Substitutions in a nanobody designed against profilin

The target is profilin from a land plant (Embryophyta): MSWNAYVDDHLMAPFATGDTLTAAGIIGIDDQAMWAYSSKFPEMKPQEVKDIINAFEDSGPLAEKGLFLGGVKYLVVQGDPGVVIRGKKTQGGVTIKKTNMCLIIGLYDDPVTGGQCNSVVEKIGDYLCEQGF

The starting nanobody, numbered sequentially along the chain rather than by an antibody scheme: QVQLQESGGGLVEAGGSLRLSCLGSGLPSSFYAVGWFRQAPGKEREFVASIGLSRGRTNYADSVKGRFTISRDNAKNTVYLQMSSLKPEDTAVYYCAGPTRESTLVWGQGTQVTVSS

This is the structural model for those sequences.
């Protein structure tokens, strides 16, 4: 399965409600570059990517600085240290799942819920981990 | 076409050392990262270690931390796994694999490592 297929066919697949994530992407941890992304995925700033990666290694709080993707700020909420970062904005949010080699990212806006986003992003991330990524 | 080929496997006594090599016609330019994986008879394939081919970030499974070291030599198009303090439990077929920049996953054919007690 190609990296583009993980984004287009799985992360961006419609929920039972007919809604989708707003955007999804996969970022390589080592090269800090986009491996795949949907058409509306924000243009990530290099420092934003570095800050996200560092947050998984150093469990220090993004809460003080904020979580930023494409210049949009998210309030960090309950996650899973070293594994998952979750963020909220007005009427939307983000889920970031870490594997050994990449970050799986889903962005959503209402009426898509954080629970729906968490479910699809973490499912794909868990599958990649089980394949040895 | 990019390909990966493992070598360096063999029979070694417990407590011994062995270095595996992963040679690739497309390393480092065609891959984002290379990982080592292993599969013992009757078990599922498991992650051992990985190295990024841009910045060189490494990751290790807990079972091998402190005993195995992954490294790369870009001039030789090779990724290495230095295995030390080997145990019978490390007996497996070892594979190198990695995601390519062309959105594909490439696996080597594997090399047998057998650790005798």
């Amino acid at each position: 399965m190609s990296w583009n297929a993980y984004v287009d066919d799985h992360l961006m697949a419609p929920f039972a409600t007919g809604d989708t994530l707003t955007a999804a992407g996969i970022i390589g941890i080592d090269d800090q570059a986009m491996w795949a992304y949907s058409s509306k995925f924000p243009e990530m700033k290099p420092q934003e990517v570095k800050d996200i990666i560092n947050a998984f290694e150093d469990s220090g709080p993004l809460a003080e600085k904020g979580l930023f993707l494409g210049g949009v700020k998210y309030l960090v909420v309950q996650g899973d240290p070293g594994v998952v970062i979750r963020g909220k904005k007005t009427q939307g949010g983000v889920t970031i799942k870490k594997t050994n080699m990449c970050l799986i990212i889903g962005l959503y806006d209402d009426p898509v819920t954080g629970g729906q986003c968490n479910s699809v992003v973490e499912k794909i991330g868990d599958y990649l981990c089980e394949q040895g990524f | 076409q990019v390909q990966l080929q493992e070598s360096g496997g063999g029979l070694v006594e417990a407590g011994g050392s062995l270095r595996l090599s992963c040679l690739g016609s497309g390393l480092p330019s065609s891959f984002y990262a290379v990982g080592w994986f292993r599969q013992a008879p009757g078990k599922e394939r498991e992650f051992v270690a990985s190295i990024g081919l841009s910045r060189g970030r490494t990751n290790y499974a807990d079972s091998v931390k402190g005993r195995f070291t992954i490294s790369r030599d870009n001039a030789k198009n090779t990724v290495y796994l230095q295995m030390s303090s080997l145990k019978p439990e490390d007996t497996a077929v070892y594979y190198c694999a990695g995601p390519t920049r062309e959105s594909t996953l490439v696996w080597g054919q594997g090399t047998q490592v057998t650790v005798s007690s």

All structures and binding effects here come from prediction, and none is measured.

Round 1 tests Arg55Asn/Arg57Tyr in CDR2. Of the two, the starting baseline and this variant, the baseline is predicted to be the far better binder. In the baseline, both arginines hydrogen-bond through their backbones to target Asp30. Arg55 also bonds to target Gln32, while Arg57 lies against target Ile29 and forms a salt bridge with target Glu57. The variant has no reliable pose. Removing positive charges beside an acidic loop is a plausible cause, though the substitutions cannot be judged separately.

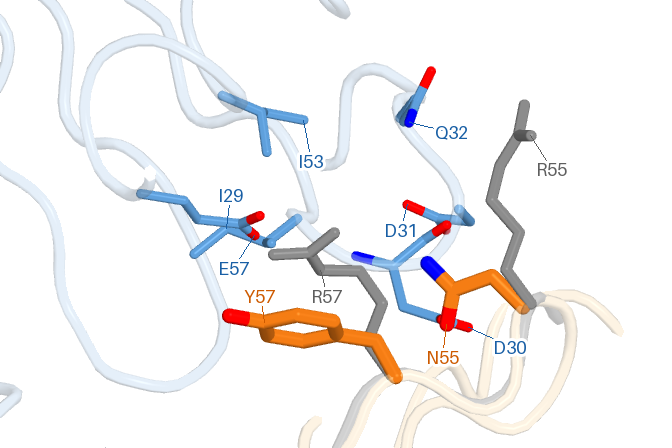
Arg55Asn/Arg57Tyr laid onto the baseline pose near target Ile29, Asp30, Gln32 and Glu57, with old side chains gray, new ones orange and target residues blue. These views use one predicted model apiece and draw its polar contacts as dashes; the discussion ignores those that don't recur across predictions.

Round 2 tests Tyr32Asp in CDR1. It reads as a loss for predicted binding, and the baseline stays. Tyr32 rests against target Trp35, and with aspartate the complex cannot be placed with confidence. A short, charged side chain is probably a poor replacement for an aromatic ring beside tryptophan.

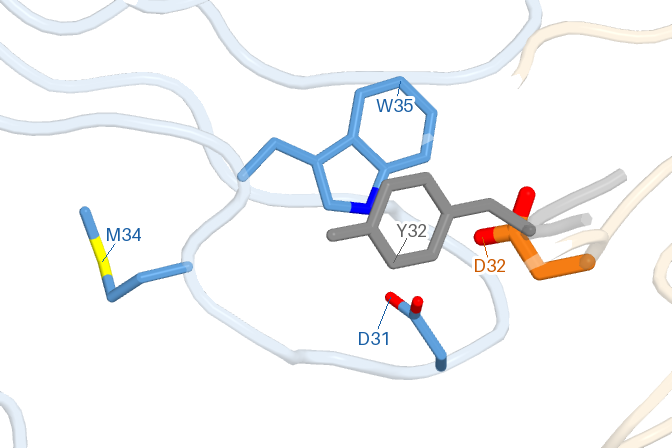
Tyr32Asp with target Asp31, Met34 and Trp35.

Round 3 tests Ser103Glu in CDR3. Its predicted effect on binding, judged against the baseline, is an improvement, and it is carried forward. Serine only grazes target Met1 and Trp3, and glutamate only grazes Trp3. Over in CDR2, binder Arg55 gains a hydrogen bond to the backbone of target Asp31. The contacts of position 103 itself do not explain the gain.

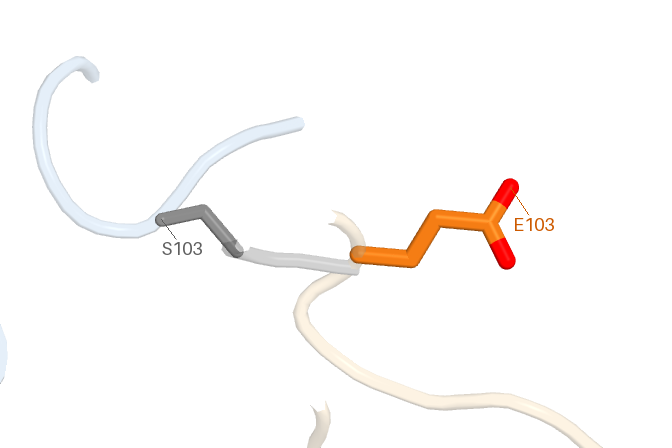
Ser103Glu, with the old binder laid onto the new pose and no target residue close enough to draw.

Round 4 tests Gly35Leu/Leu53Ser, in CDR1 and CDR2. Carrying these, the nanobody is expected to bind much more weakly than the baseline, so both are dropped. Binder Gly35 sits at the edge of contact with target Met101, and Leu53 bonds through its backbone to target Asp30. No trustworthy pose emerges for the variant. Leucine may crowd the space that glycine leaves open, or serine may support CDR2 less well.

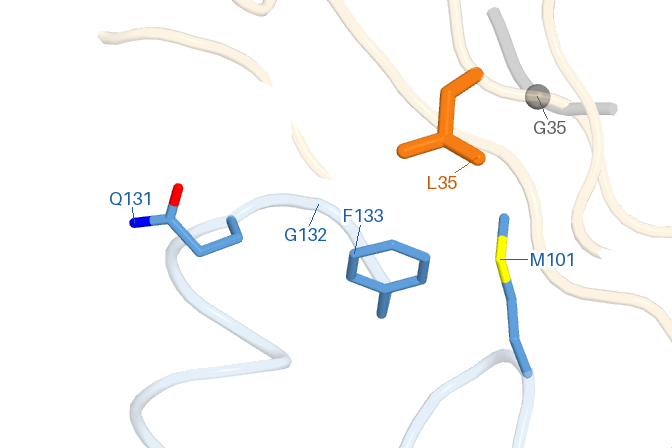
Gly35Leu with target Met101, Gln131, Gly132 and Phe133.

Round 5 tests Arg101Gln/Glu103Arg in CDR3. Between baseline and variant, the prediction favors the baseline by a wide margin. Both original residues merely brush target Trp3, yet the variant has no dependable pose. Such light contacts do not account for the loss. Removing one charge and reversing another might alter the shape of the loop.

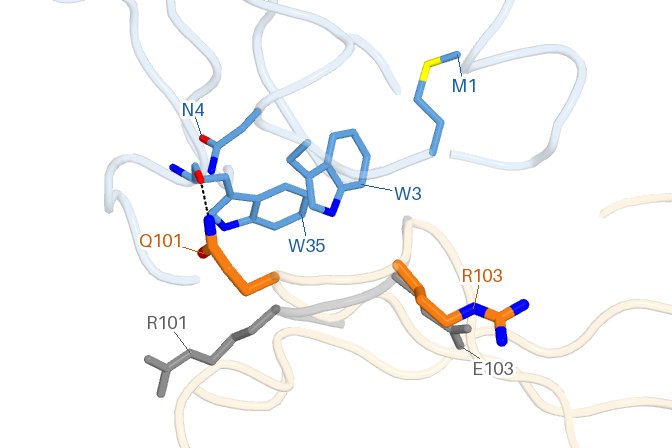
Arg101Gln/Glu103Arg with target Met1, Trp3, Asn4 and Trp35.

Round 6 tests Ser54Val in CDR2. This looks like a non-event for predicted binding, and the baseline keeps serine. Either residue bonds through its backbone to target Asp30 and sits against target Asp31. The serine hydroxyl appears dispensable, as the hydrogen bond belongs to the main chain.

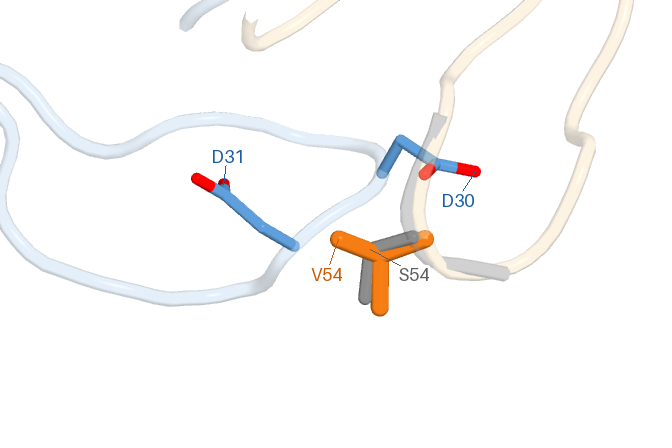
Ser54Val with target Asp30 and Asp31.

Round 7 tests Leu53Val/Thr104Lys, in CDR2 and CDR3. The computed effect on binding is a reduction from the baseline, and neither is kept. Val53 preserves the backbone bond to target Asp30. Thr104, however, bonds to the backbone of target Met1 and nestles against Ser2, Trp3 and Tyr6, whereas lysine retains only a faint contact with Trp3. This points toward position 104, where a compact hydroxyl-bearing side chain seems to fit the target's N-terminus, although a contribution from Val53 is not excluded.

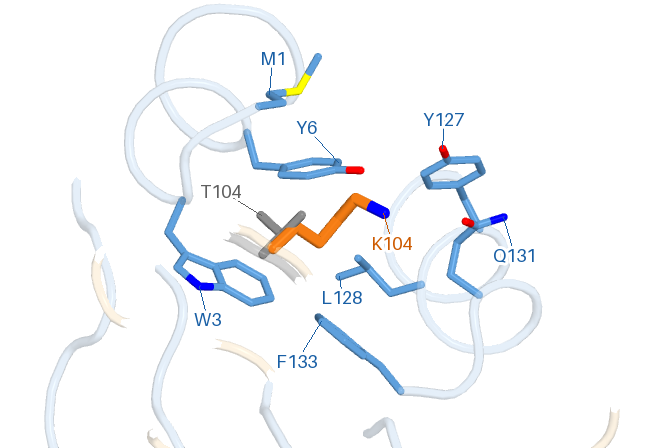
Thr104Lys with target Met1, Trp3, Tyr6 and Phe133 among its neighbors.

Round 8 tests Arg57Asp in CDR2. With it, the nanobody is predicted to be a far weaker binder, and the baseline stands. The backbone bond to target Asp30 survives, but the contact with target Ile29 and the salt bridge to target Glu57 disappear. The new carboxylate sits close to that of Asp30, and binder Arg55 loses its bond to the backbone of target Asp31. Repulsion and the shorter reach probably both hurt.

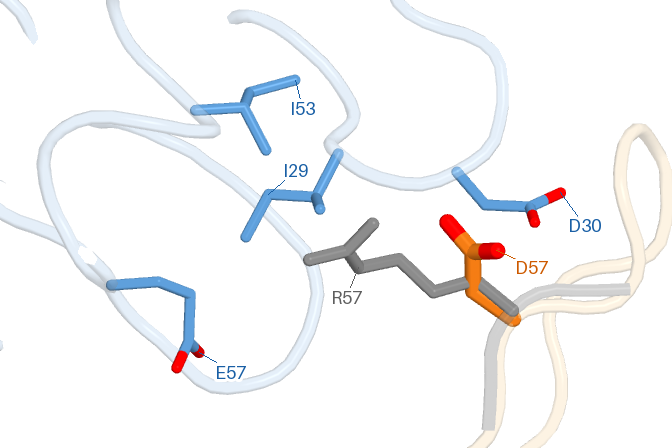
Arg57Asp with target Ile29, Asp30, Ile53 and Glu57.

Round 9 tests Pro99Asn in CDR3. Of the two designs, the baseline is the better predicted binder and is retained. Pro99 fits among target Trp3, Trp35, Met101 and Phe133. Asparagine keeps only Trp3 and Phe133, and framework Phe47 of the binder loses contact with target Asn100. A rigid, nonpolar ring seems to suit this hydrophobic cluster better than a polar amide.

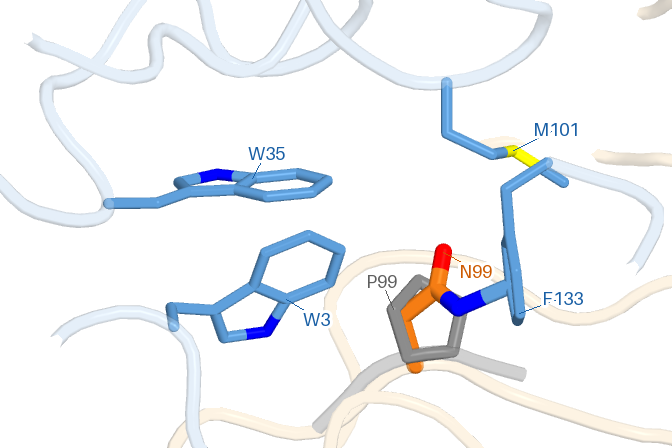
Pro99Asn with target Trp3, Trp35, Met101 and Phe133.

Round 10 tests Ala33Tyr in CDR1. It comes out as neither gain nor loss for modelled binding, so alanine stays. Alanine touches target Met101. Tyrosine keeps that contact, extends to target Trp35 and Asp30, and bonds to the Asp30 backbone. Binder Ser54 gains contact with Asp30, and binder Asn59 replaces Phe47 against target Asn100. The site has room for a large ring, but the added contacts bring no evident benefit.

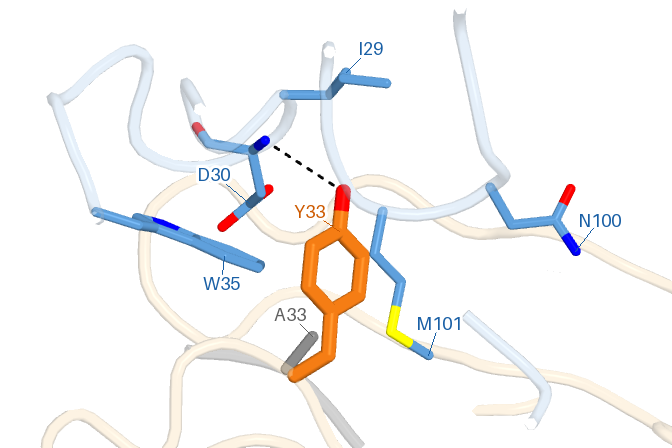
Ala33Tyr with target Asp30, Trp35, Asn100 and Met101.

Round 11 tests Tyr32Asn/Arg55Glu, in CDR1 and CDR2. Judged against the baseline, the predicted effect is a large reduction in binding, and the pair is discarded. Tyr32 covers target Trp35, while Arg55 bonds to the backbones of target Asp30 and Asp31 and leans on target Gln32. The variant's placement is uncertain. Losing the ring and bringing an acid up to the aspartates could each be costly.

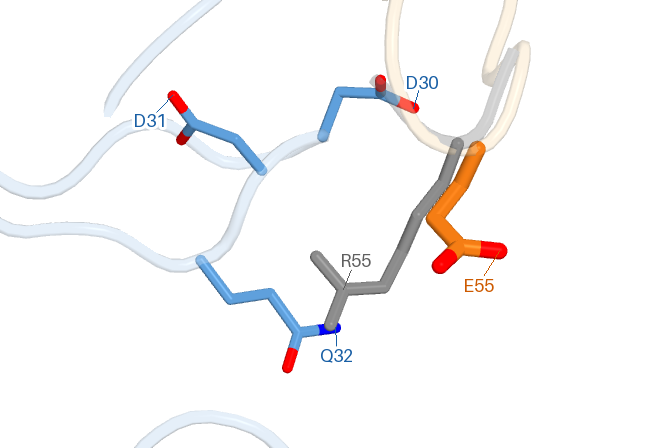
Arg55Glu with target Asp30, Asp31 and Gln32.

Round 12 tests Leu105Ala in CDR3. Carrying it, the nanobody is predicted to bind more strongly, and it becomes the baseline. Alanine still touches target Phe133, as leucine does. In the binder's framework, Phe37 now reaches Phe133 too and Phe47 meets target Gly132, while in CDR2 Ser54 gains contact with target Asp30. The smaller side chain may let the target's C-terminus settle closer to the framework aromatics.

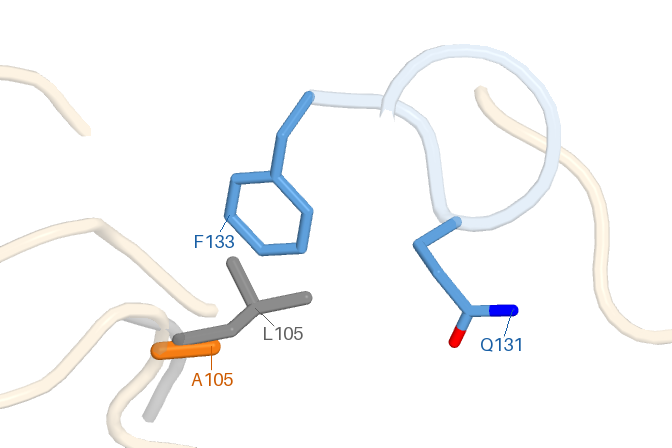
Leu105Ala with target Gln131 and Phe133.

Round 13 tests Ser54Pro in CDR2. Of baseline and variant, the baseline is computed to bind far better and stays in place. Proline remains against target Asp31 but loses the backbone bond to Asp30. Binder Leu53 loses its own bond to Asp30, and Arg55 gives up its bonds to the Asp30 and Asp31 backbones while gaining one to target Gln32. Unlike serine and valine, proline has no backbone NH to donate, and its ring probably distorts the neighboring loop as well.

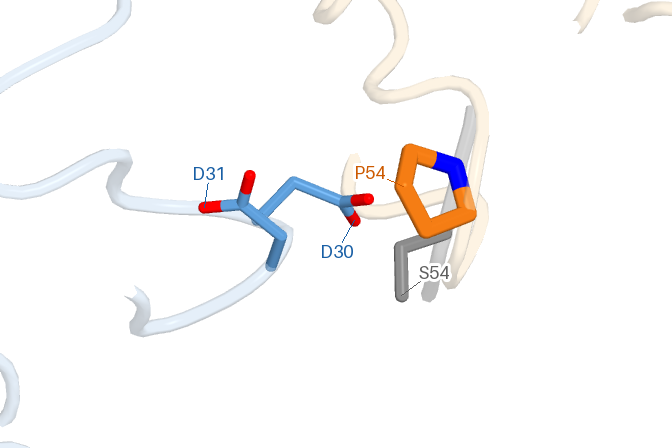
Ser54Pro with target Asp30 and Asp31.

Round 14 tests Leu53Asn/Gly56Lys in CDR2. This amounts to a large loss for predicted binding, and the baseline is unchanged. Both positions lose their backbone bonds to target Asp30, as does binder Ser54. Asn53 only skims target Asp31, and Lys56 finds no stable partner. Binder Ser50 picks up a bond to Asp30, but Ala33 leaves target Met101 and Phe47 leaves target Gly132. The turn may need the backbone freedom of glycine, the bulk of leucine, or both.

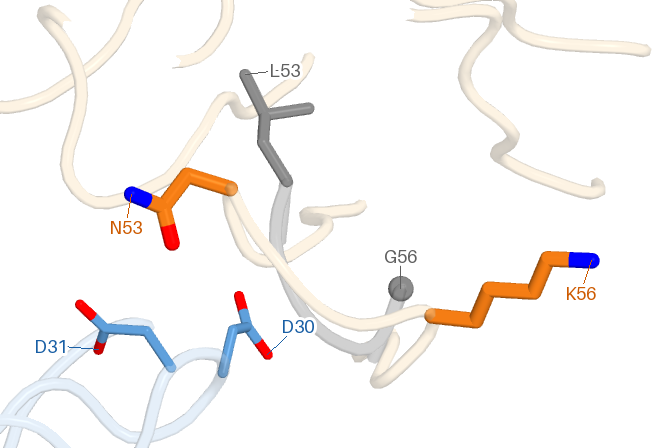
Leu53Asn/Gly56Lys with target Asp30 and Asp31.

Round 15 tests Ser54Val/Asn59Leu in CDR2. The modelled effect on binding is an improvement over the baseline, and both are carried forward. Val54 keeps the backbone bond to target Asp30 and the contact with Asp31, though it no longer presses against Asp30. Leu59 rests firmly on target Asn100, which asparagine only brushes in the baseline. Binder Arg57 trades its salt bridge with target Glu57 for a bond to the Asn100 backbone, so that bridge appears dispensable. Ser54Val alone is neutral in round 6, which hints that leucine drives the gain, but that test uses an earlier baseline and Asn59Leu is not tested alone.

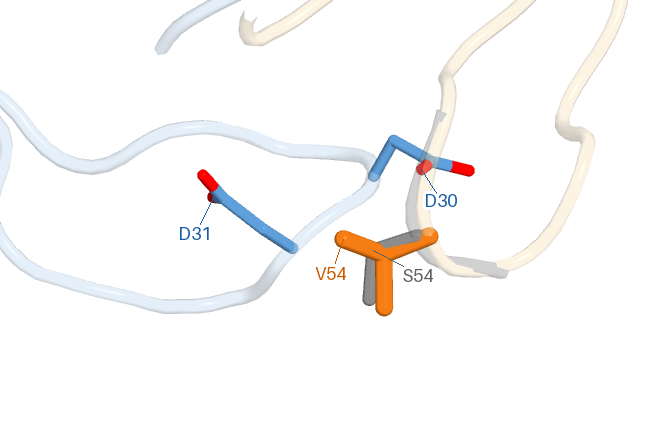
Ser54Val with target Asp30 and Asp31.

Round 16 tests Arg55Ser/Thr100Leu, in CDR2 and CDR3. The nanobody carrying these is expected to be a much weaker binder than the baseline, and neither is kept. Arg55 engages target Asp30, Asp31 and Gln32, and binder Thr100 bonds through its backbone to target Trp3. The variant yields no credible pose. Serine lacks the reach and charge of arginine, and leucine may disturb CDR3. Every replacement of Arg55 accompanies a large predicted loss, but always alongside a second substitution.

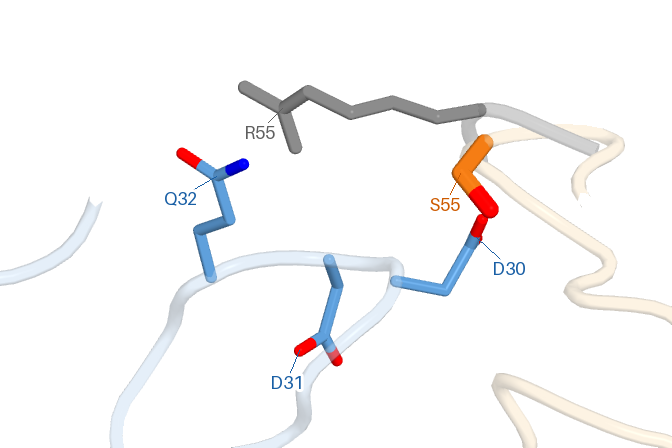
Arg55Ser laid onto the baseline pose, with target Asp30, Asp31 and Gln32.

Round 17 tests Tyr32Ser in CDR1. Of the two, the baseline is predicted to bind better, and tyrosine stays. Serine still touches target Trp35 and adds a hydrogen bond to target Asp31. Taken with the aspartate result, this suggests that the broad ring offers something against tryptophan that a small polar group cannot replace, even with a new bond.

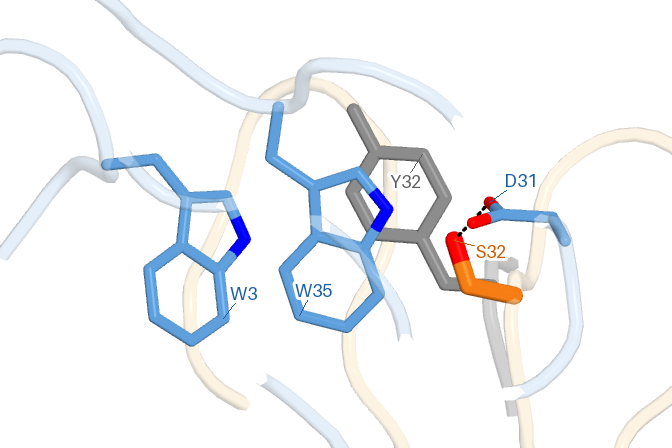
Tyr32Ser with target Trp3, Asp31 and Trp35.

The best design overall is the round 15 baseline, Ser54Val/Asn59Leu/Ser103Glu/Leu105Ala. Its modelled interface is confident, and it is predicted to bind far better than the starting nanobody.

Final sequence: QVQLQESGGGLVEAGGSLRLSCLGSGLPSSFYAVGWFRQAPGKEREFVASIGLVRGRTLYADSVKGRFTISRDNAKNTVYLQMSSLKPEDTAVYYCAGPTREETAVWGQGTQVTVSS

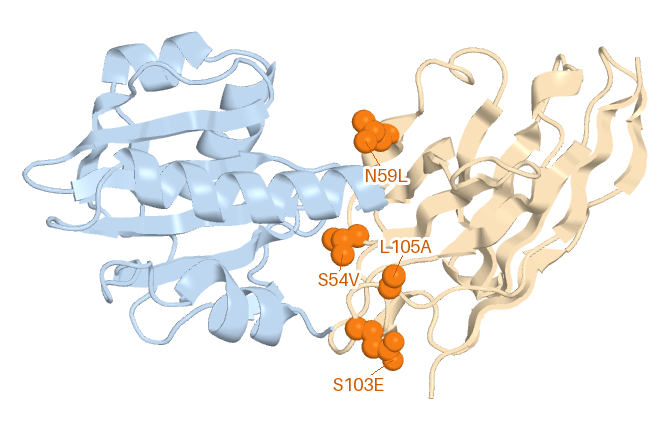
The final complex, with the target pale blue, the binder pale orange and the side chains that differ from the start shown as orange spheres.

Against this profilin, the predictions favor a CDR2 whose backbone, from position 53 through 57, hydrogen-bonds to target Asp30. Serine or valine suits binder position 54, and proline does not. Arginines at 55 and 57 complement the acidic loop, where acidic replacements are best avoided. Leu53 and Gly56 are worth retaining, though the evidence for them, as for Arg55, comes from paired substitutions. Leucine at 59, introduced with Val54, supplies a favored contact with target Asn100.

On the hydrophobic surface formed by target Trp3, Trp35, Met101 and Phe133, the predictions favor binder Pro99 at the center and aromatic Tyr32 against Trp35, rather than small polar residues at either site. Binder position 33 accepts alanine or tyrosine. A small residue at 105 is preferred, apparently because it lets framework Phe37 and Phe47 close on target Gly132 and Phe133, where Trp107 also makes contact.

At the target's N-terminus, the favored design keeps Thr100 and Thr104 for their hydrogen bonds to Trp3 and Met1, and carries glutamate at 103 for reasons the contacts leave unclear. Added contacts alone do not reliably improve predicted binding, and the designs that fare best preserve both the backbone grip on target Asp30 and the nonpolar fit around binder Pro99.